# A minibinder against a DUF4298 protein

The target is a DUF4298 domain-containing protein from Alcaligenaceae, possibly just one domain of it. Its largely helical site runs from acidic and aromatic residues to a stretch of aliphatic and charged ones. The binder has 75 residues and two helices. All structures and binding changes here come from computation, not experiment.

Target sequence: MDDRIKNIQKHEATLDKGQELVERLGALLAEWERYHPDFKALMTYYGSEQWHEDVQACDEGAFSDIQRGVLSEDGVFDLYGEQRGLNLKMIRTAVDYLEG

Starting binder: SRREVLREAREFLSEVTEVDNRKLRELRRLRRSGGRTPDGRRIFQEAFRAFQKVAEFTDEAIQELLEVVREALAQ

Modelled complex:
Amino acid sequence: MDDRIKNIQKHEATLDKGQELVERLGALLAEWERYHPDFKALMTYYGSEQWHEDVQACDEGAFSDIQRGVLSEDGVFDLYGEQRGLNLKMIRTAVDYLEG
Amino acid sequence: SRREVLREAREFLSEVTEVDNRKLRELRRLRRSGGRTPDGRRIFQEAFRAFQKVAEFTDEAIQELLEVVREALAQ
């Protein structure tokens, strides 16, 4: 009896955690999908003539009163790579799951 | 068979990931070697745009692969 109760409680905790993970992951994926158009706009700006002009102005002292990581050499490029790597990992993880 | 299709899909995706990681490392080296000069930025941006174009073709190949996987799972 005591061992059956402990086993039921163990599986209930597993269920609760799974429900939580599914809910959190689903919400995050939905948010990421809504973000995608903003990312595409960012990628259009990055390396554009306007971006080059803004970087040059920044080098000459403009924009010192705001956050300007978008004008750095690393920020947008690194985000692109991290996002691409994560997307490929999600596809691989799904394939691995289906394979068993 | 379904198992063979899934195995081939996993192998392809692993290859894509490895190629991407290698190319991104090469781009990081190019970025660092160009310094903070306007010419260096333009050289890097051209190389990055070229990578993005190749990535678009790779993404199309992944889409075709996922269609094959979906068909195999329906059998």

Each mutant is made from and compared with the template, the best design so far. Substituted residues belong to the binder, and the partners they contact belong to the target.

## Nonpolar contacts along the two helices

Do R to E at position 36, A to M at position 55 and L to F at position 66 disrupt predicted association? R36 only grazes target D59 and E73, as A55 does Y80 and R84, and L66 does I91.

Result: Yes, predicted association is weaker, and the template stays. M55 reaches R84, F66 meets I91 and L24 gains G81, but L13 loses R92. E36 has no lasting partner, and its charge may suit the acidic neighbourhood poorly.

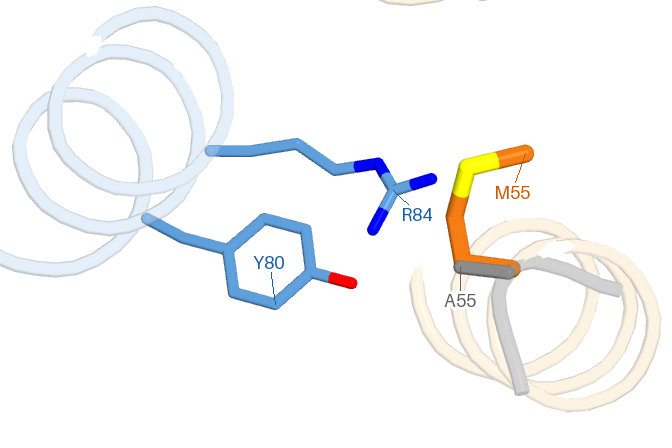
A to M at position 55 near target Y80 and R84, with the old side chain gray, the new one orange and target residues blue. Dashes in these pictures mark polar contacts in a single prediction; the text follows the consensus of the predictions, so the two can differ.

In which direction do L to I at position 13 and T to S at position 58 push predicted binding? L13 rests against target I91, R92 and V95, while T58 skims R84.

Result: Nowhere; predicted binding stays about level, and the template is kept. I13 contacts L88 and I91, and S58 still skims R84. This patch seems to accept either aliphatic shape.

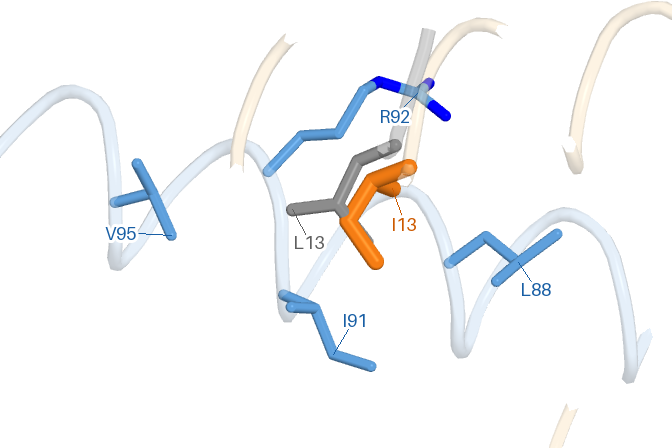
L to I at position 13, with target L88, I91, R92 and V95.

Is a mutant with R to T at position 28, R to Q at position 36 and F to Y at position 48 expected to retain less affinity? R28 leans on target F77, R36 grazes D59 and E73, and F48 nestles among M43, Y46, F77 and Y80.

Result: Yes, it is predicted to retain less and is dropped. T28 hardly reaches F77, Q36 has no regular partner, Y48 loses M43 and Q52 loses Y80. L24 gains G81 and R41 gains E73. Looser packing around the target's aromatics may explain the decline.

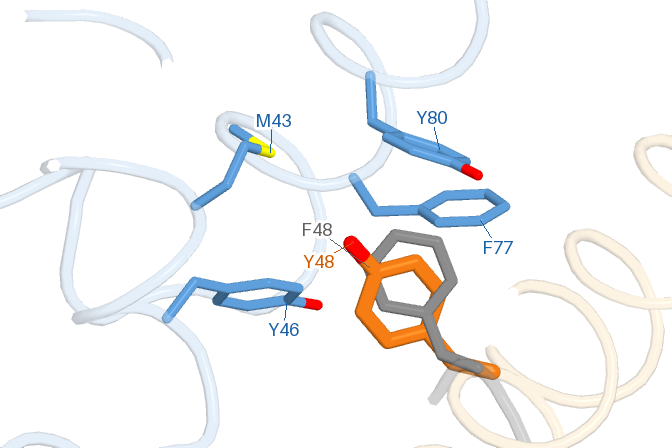
F to Y at position 48, with target M43, Y46, F77 and Y80.

Is the binder predicted to bind better with F to K at position 44, F to N at position 48 and L to I at position 66? F44 contacts target F77, F48 sits among M43, Y46, F77 and Y80, and L66 brushes I91.

Result: No, predicted binding is far worse, and the mutant is set aside. No reliable complex emerges, so its contacts are unknown. Replacing two rings with polar side chains plausibly strips the hydrophobic centre of the interface.

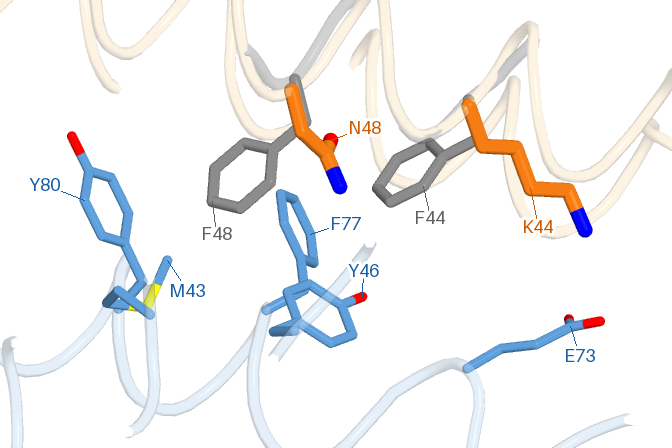
F to N at position 48 and F to K at position 44, laid onto the earlier design's pose, with target M43, Y46, E73, F77 and Y80.

## The acidic patches and their neighbours

Is modelled complex formation favoured or disfavoured by R to K at position 10 and P to S at position 38? R10 forms a salt bridge with target E99, and P38 grazes Q56.

Result: Neither; predicted formation is about the same, so the template stands. K10 pairs with D96 and E99, S38 makes no lasting contact, and R31 loses its bridge to D78. Lysine presumably supplies the charge as well as arginine does.

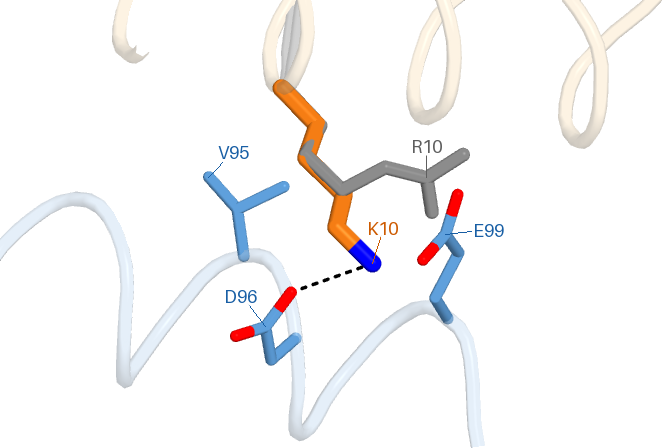
R to K at position 10, with target V95, D96 and E99.

Can you tell whether T to W at position 17, R to I at position 31 and F to L at position 51 compromise predicted binding? T17 hydrogen-bonds to target R92, and F51 contacts Y80. R31 lies against E73, D74 and F77, forming salt bridges with D74 and D78.

Result: Yes, predicted binding is severely compromised, with no trustworthy pose, and the mutant is discarded. Tryptophan may crowd R92, or leucine may cover Y80 poorly, but no substitution can be singled out.

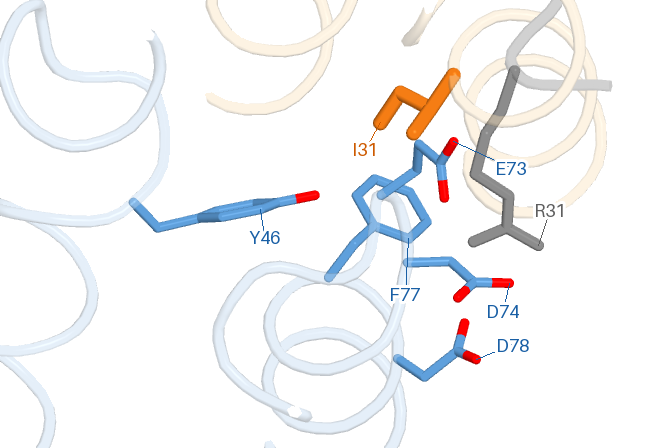
R to I at position 31, with target Y46, E73, D74, F77 and D78.

Do R to A at position 31 and Q to R at position 52 disrupt modelled association? R31 contacts target E73 and F77 and pairs with D74 and D78, while Q52 rests on Y80.

Result: No, predicted association is promoted, and this mutant becomes the template. A31 only brushes E73, but R28 picks up a salt bridge to D74. R52 spans M43 and Y80. Its longer side chain may add packing while R28 takes over the acidic patch. R31's bridges appear dispensable here.

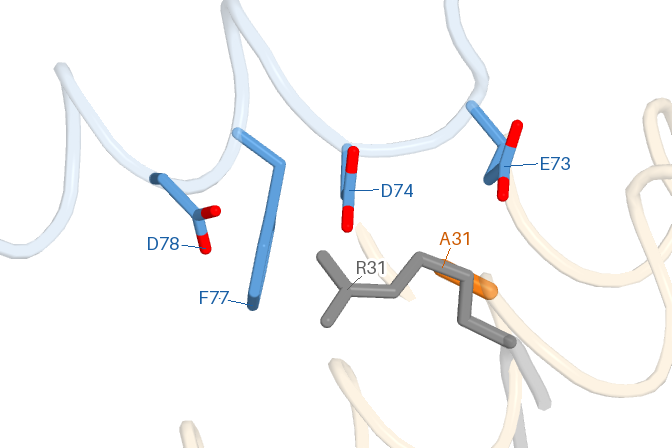
R to A at position 31, with target E73, D74, F77 and D78.

In which direction do R to E at position 49 and L to N at position 66 push computed binding? In the new template, R49 hydrogen-bonds to the backbone of target G47, and L66 grazes I91.

Result: Steeply downward in the prediction, so neither is kept. E49 loses the hydrogen bond and N66 still grazes I91, while Q45 gains a hydrogen bond to Y46 and contact with W51. These shifts hardly explain so large a fall. Charge reversal near an acidic surface, or a polar residue weakening the binder's own core, might contribute.

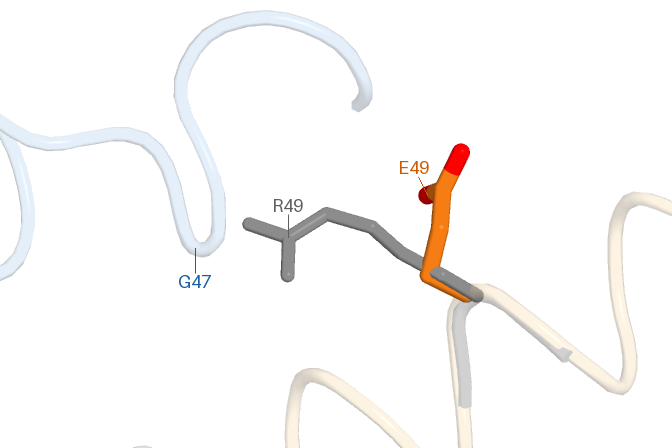
R to E at position 49, with target G47.

Is a mutant with L to Y at position 6 and L to W at position 27 expected to retain less affinity? L6 lies against target L98 and E99, and L27 against F77.

Result: Yes, far less is predicted, and the template remains. The complex cannot be modelled with confidence. One or both rings may be too bulky for a space that fits leucine.

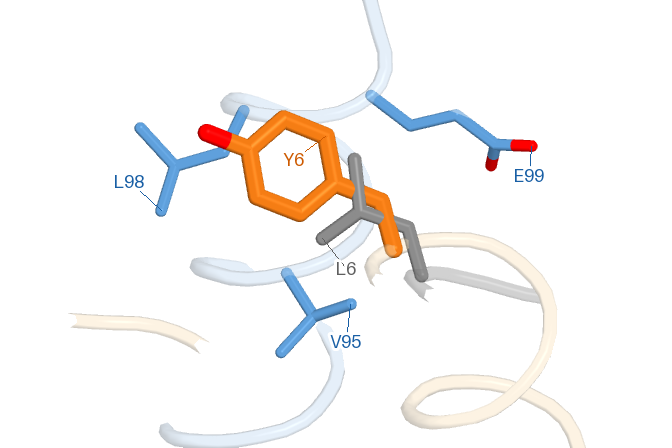
L to Y at position 6, with target V95, L98 and E99.

Is the binder predicted to bind better with R to K at position 28, Q to H at position 45 and V to K at position 68? R28 pairs with target D74 and D78 and leans on F77. Q45 contacts Y46 and G47, and V68 has no regular partner.

Result: Yes, predicted binding is better, and this mutant becomes the template. K28 keeps the arginine's partners and also lies against D74, H45 adds W51, and K68 stays clear of the target. Elsewhere A9 gains V95 and R32 pairs with E73, while T17 loses packing against R92. The histidine ring may suit its aromatic neighbours, though the credit cannot be divided.

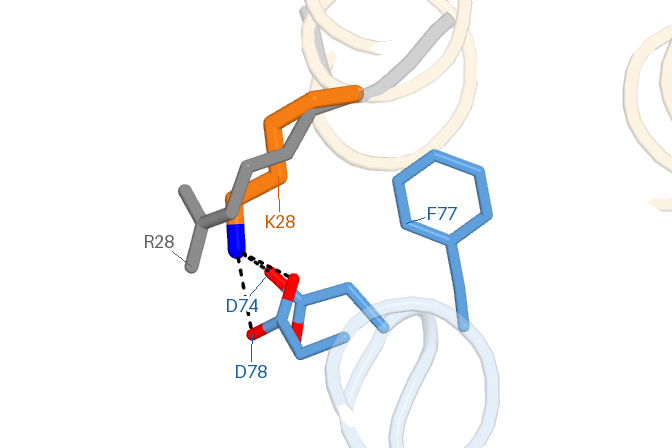
R to K at position 28, with target D74, F77 and D78.

## The Y80 surface and the length of helix 1

Is modelled complex formation favoured or disfavoured by K to L at position 28 and R to Y at position 52? K28 pairs with target D74 and D78 and touches F77, while R52 spans M43 and Y80.

Result: Strongly disfavoured in the prediction, which yields no dependable pose, so the template holds. Leucine cannot form salt bridges, which may leave the aspartates poorly matched, and tyrosine removes another positive charge.

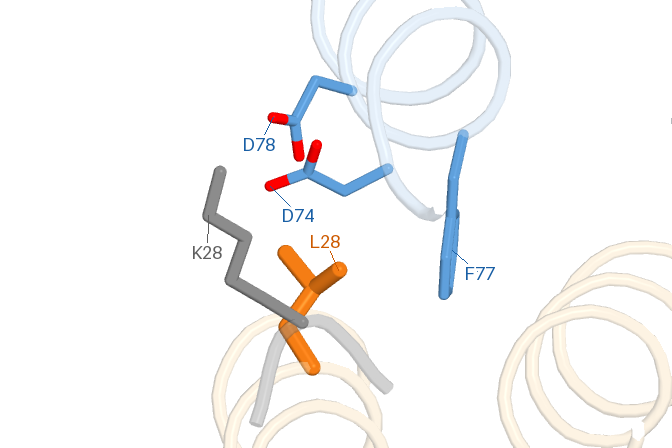
K to L at position 28, with target D74, F77 and D78.

Can you tell whether A to G at position 9, L to I at position 24 and R to F at position 52 compromise computed binding? A9 contacts target V95, L24 contacts F77, and R52 covers M43 and Y80.

Result: Yes, predicted binding is badly compromised, the pose is uncertain, and none is kept. Glycine and isoleucine both favour helices less than the residues they replace, and phenylalanine is rigid and uncharged. Any of them could contribute.

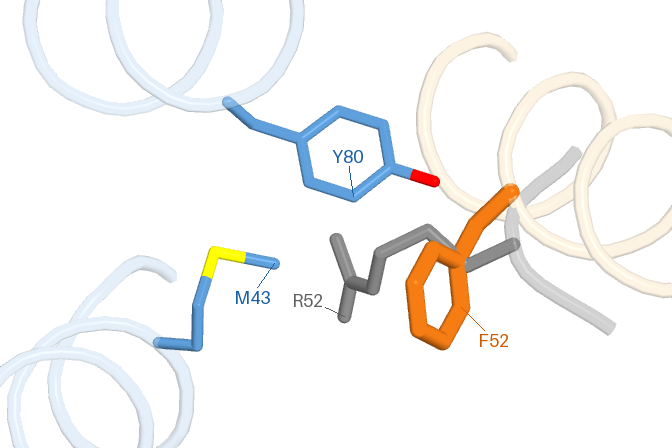
R to F at position 52, with target M43 and Y80.

Do R to K at position 10 and T to N at position 17 disrupt modelled association? R10 now pairs with target D96 and E99, and T17 hydrogen-bonds to R92.

Result: No, predicted association is essentially unaffected, and the template stays. K10 keeps the bridges and also lies along R92 and V95, while A9 loses V95. N17 merely brushes G85 and L88, so the hydrogen bond seems either minor or offset by the lysine's packing.

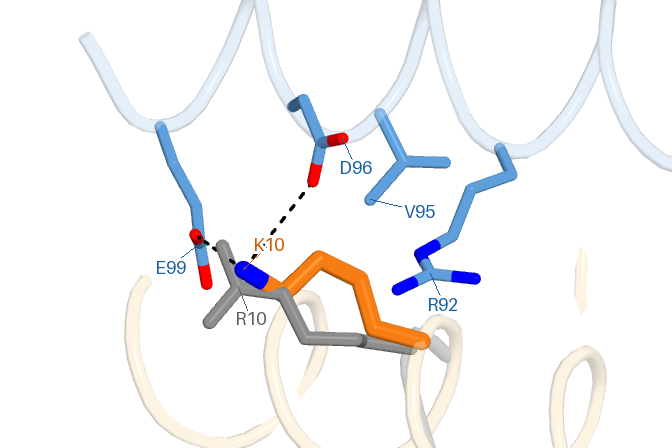
R to K at position 10, with target R92, V95, D96 and E99.

In which direction do S to T at position 14 and R to K at position 32 push computed binding? S14 skims target R92, and R32 pairs with E73 and D74.

Result: Nowhere appreciable in the prediction, so the template is unchanged. T14 still skims R92, and K32 keeps the bridges while lying against both partners. Charge probably matters more here than shape.

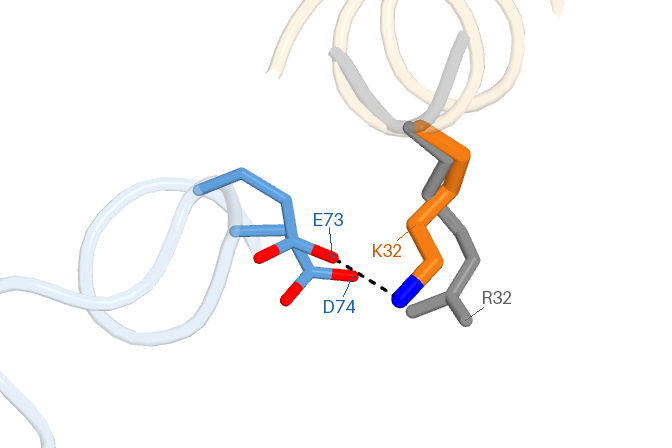
R to K at position 32, with target E73 and D74.

Is a mutant with R to K at position 10, R to K at position 36 and E to A at position 64 expected to retain less affinity? R10 pairs with target D96 and E99, while R36 and E64 have no lasting partners.

Result: No, it is predicted to retain about the same and is not adopted. K10 preserves the bridges, and K36 and A64 remain unengaged, which likely leaves the interface much as it was.

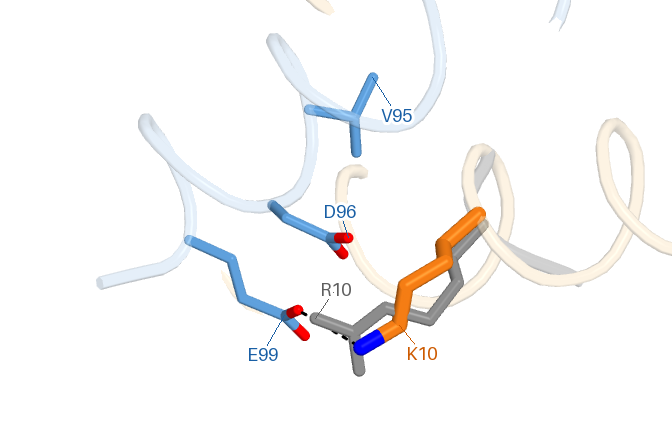
R to K at position 10, with target V95, D96 and E99.

Is the binder predicted to bind better with R to K at position 49, F to W at position 51 and R to Y at position 52? R49 now only grazes target G47, F51 contacts Y80, and R52 spans M43 and Y80.

Result: No, predicted binding is worse, and the template stands. K49 drifts from G47, but W51 and Y52 keep their predecessors' partners, so contacts explain little. Added bulk or lost charge may be responsible. Because Y52 permits a pose here, leucine at position 28 probably contributed to the earlier, larger fall.

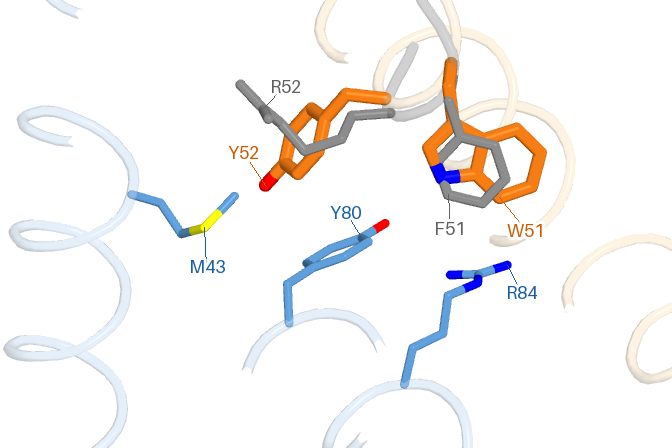
R to Y at position 52 and F to W at position 51, with target M43, Y80 and R84.

Is modelled complex formation favoured or disfavoured by N to A at position 21 and R to K at position 32? N21 has no consistent target contact, and R32 pairs with target E73 and D74.

Result: Neither; predicted formation barely changes, and the template is kept. A21 is equally unengaged, and K32 holds the same bridges, again suggesting that either basic residue serves.

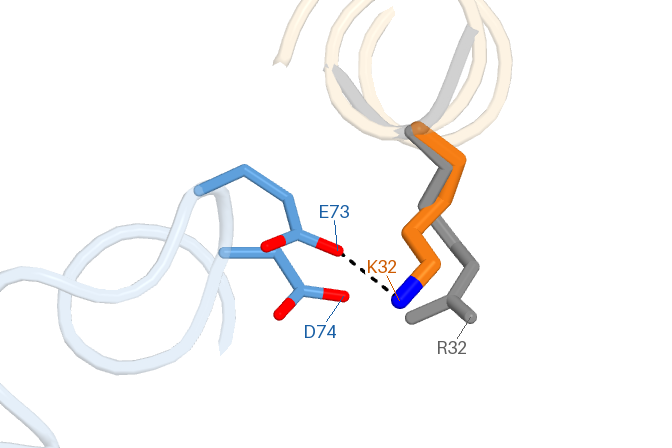
R to K at position 32, with target E73 and D74.

## The whole interface

The best design carries R to K at position 28, R to A at position 31, Q to H at position 45, Q to R at position 52 and V to K at position 68. It is predicted to bind better than the start, with a confidently modelled interface.

Final binder: SRREVLREAREFLSEVTEVDNRKLRELKRLARSGGRTPDGRRIFHEAFRAFRKVAEFTDEAIQELLEKVREALAQ

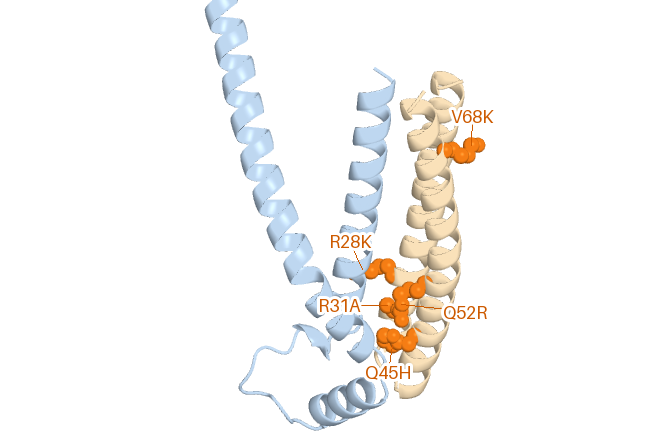
The final complex, with the target pale blue, the binder pale orange and side chains that differ from the start as orange spheres.

The predictions favour a hydrophobic centre, with binder F44, F48, F51, L24 and L27 covering target M43, Y46, F77 and Y80. Beside it, binder H45 meets target W51, and binder R52 spans M43 and Y80. Binder L6, A9, V16 and leucine or isoleucine at position 13 follow the target's strip from L88 to L98.

Around these, the predictions favour complementary charges: binder K28 for target D74 and D78, and arginine or lysine at position 32 for E73 and D74 and at position 10 for D96 and E99. Binder R41 and R42 pair with target D59 and E49, and binder D20 and D59 with target R84, though these positions are untested.

The predictions argue against polar residues at binder positions 44 and 48, large rings at 6, 17 and 27, aromatics at 52, an uncharged residue at 28, acids at 36 or 49, and replacing L66. Each warning comes from combined substitutions, so none is established for one position alone.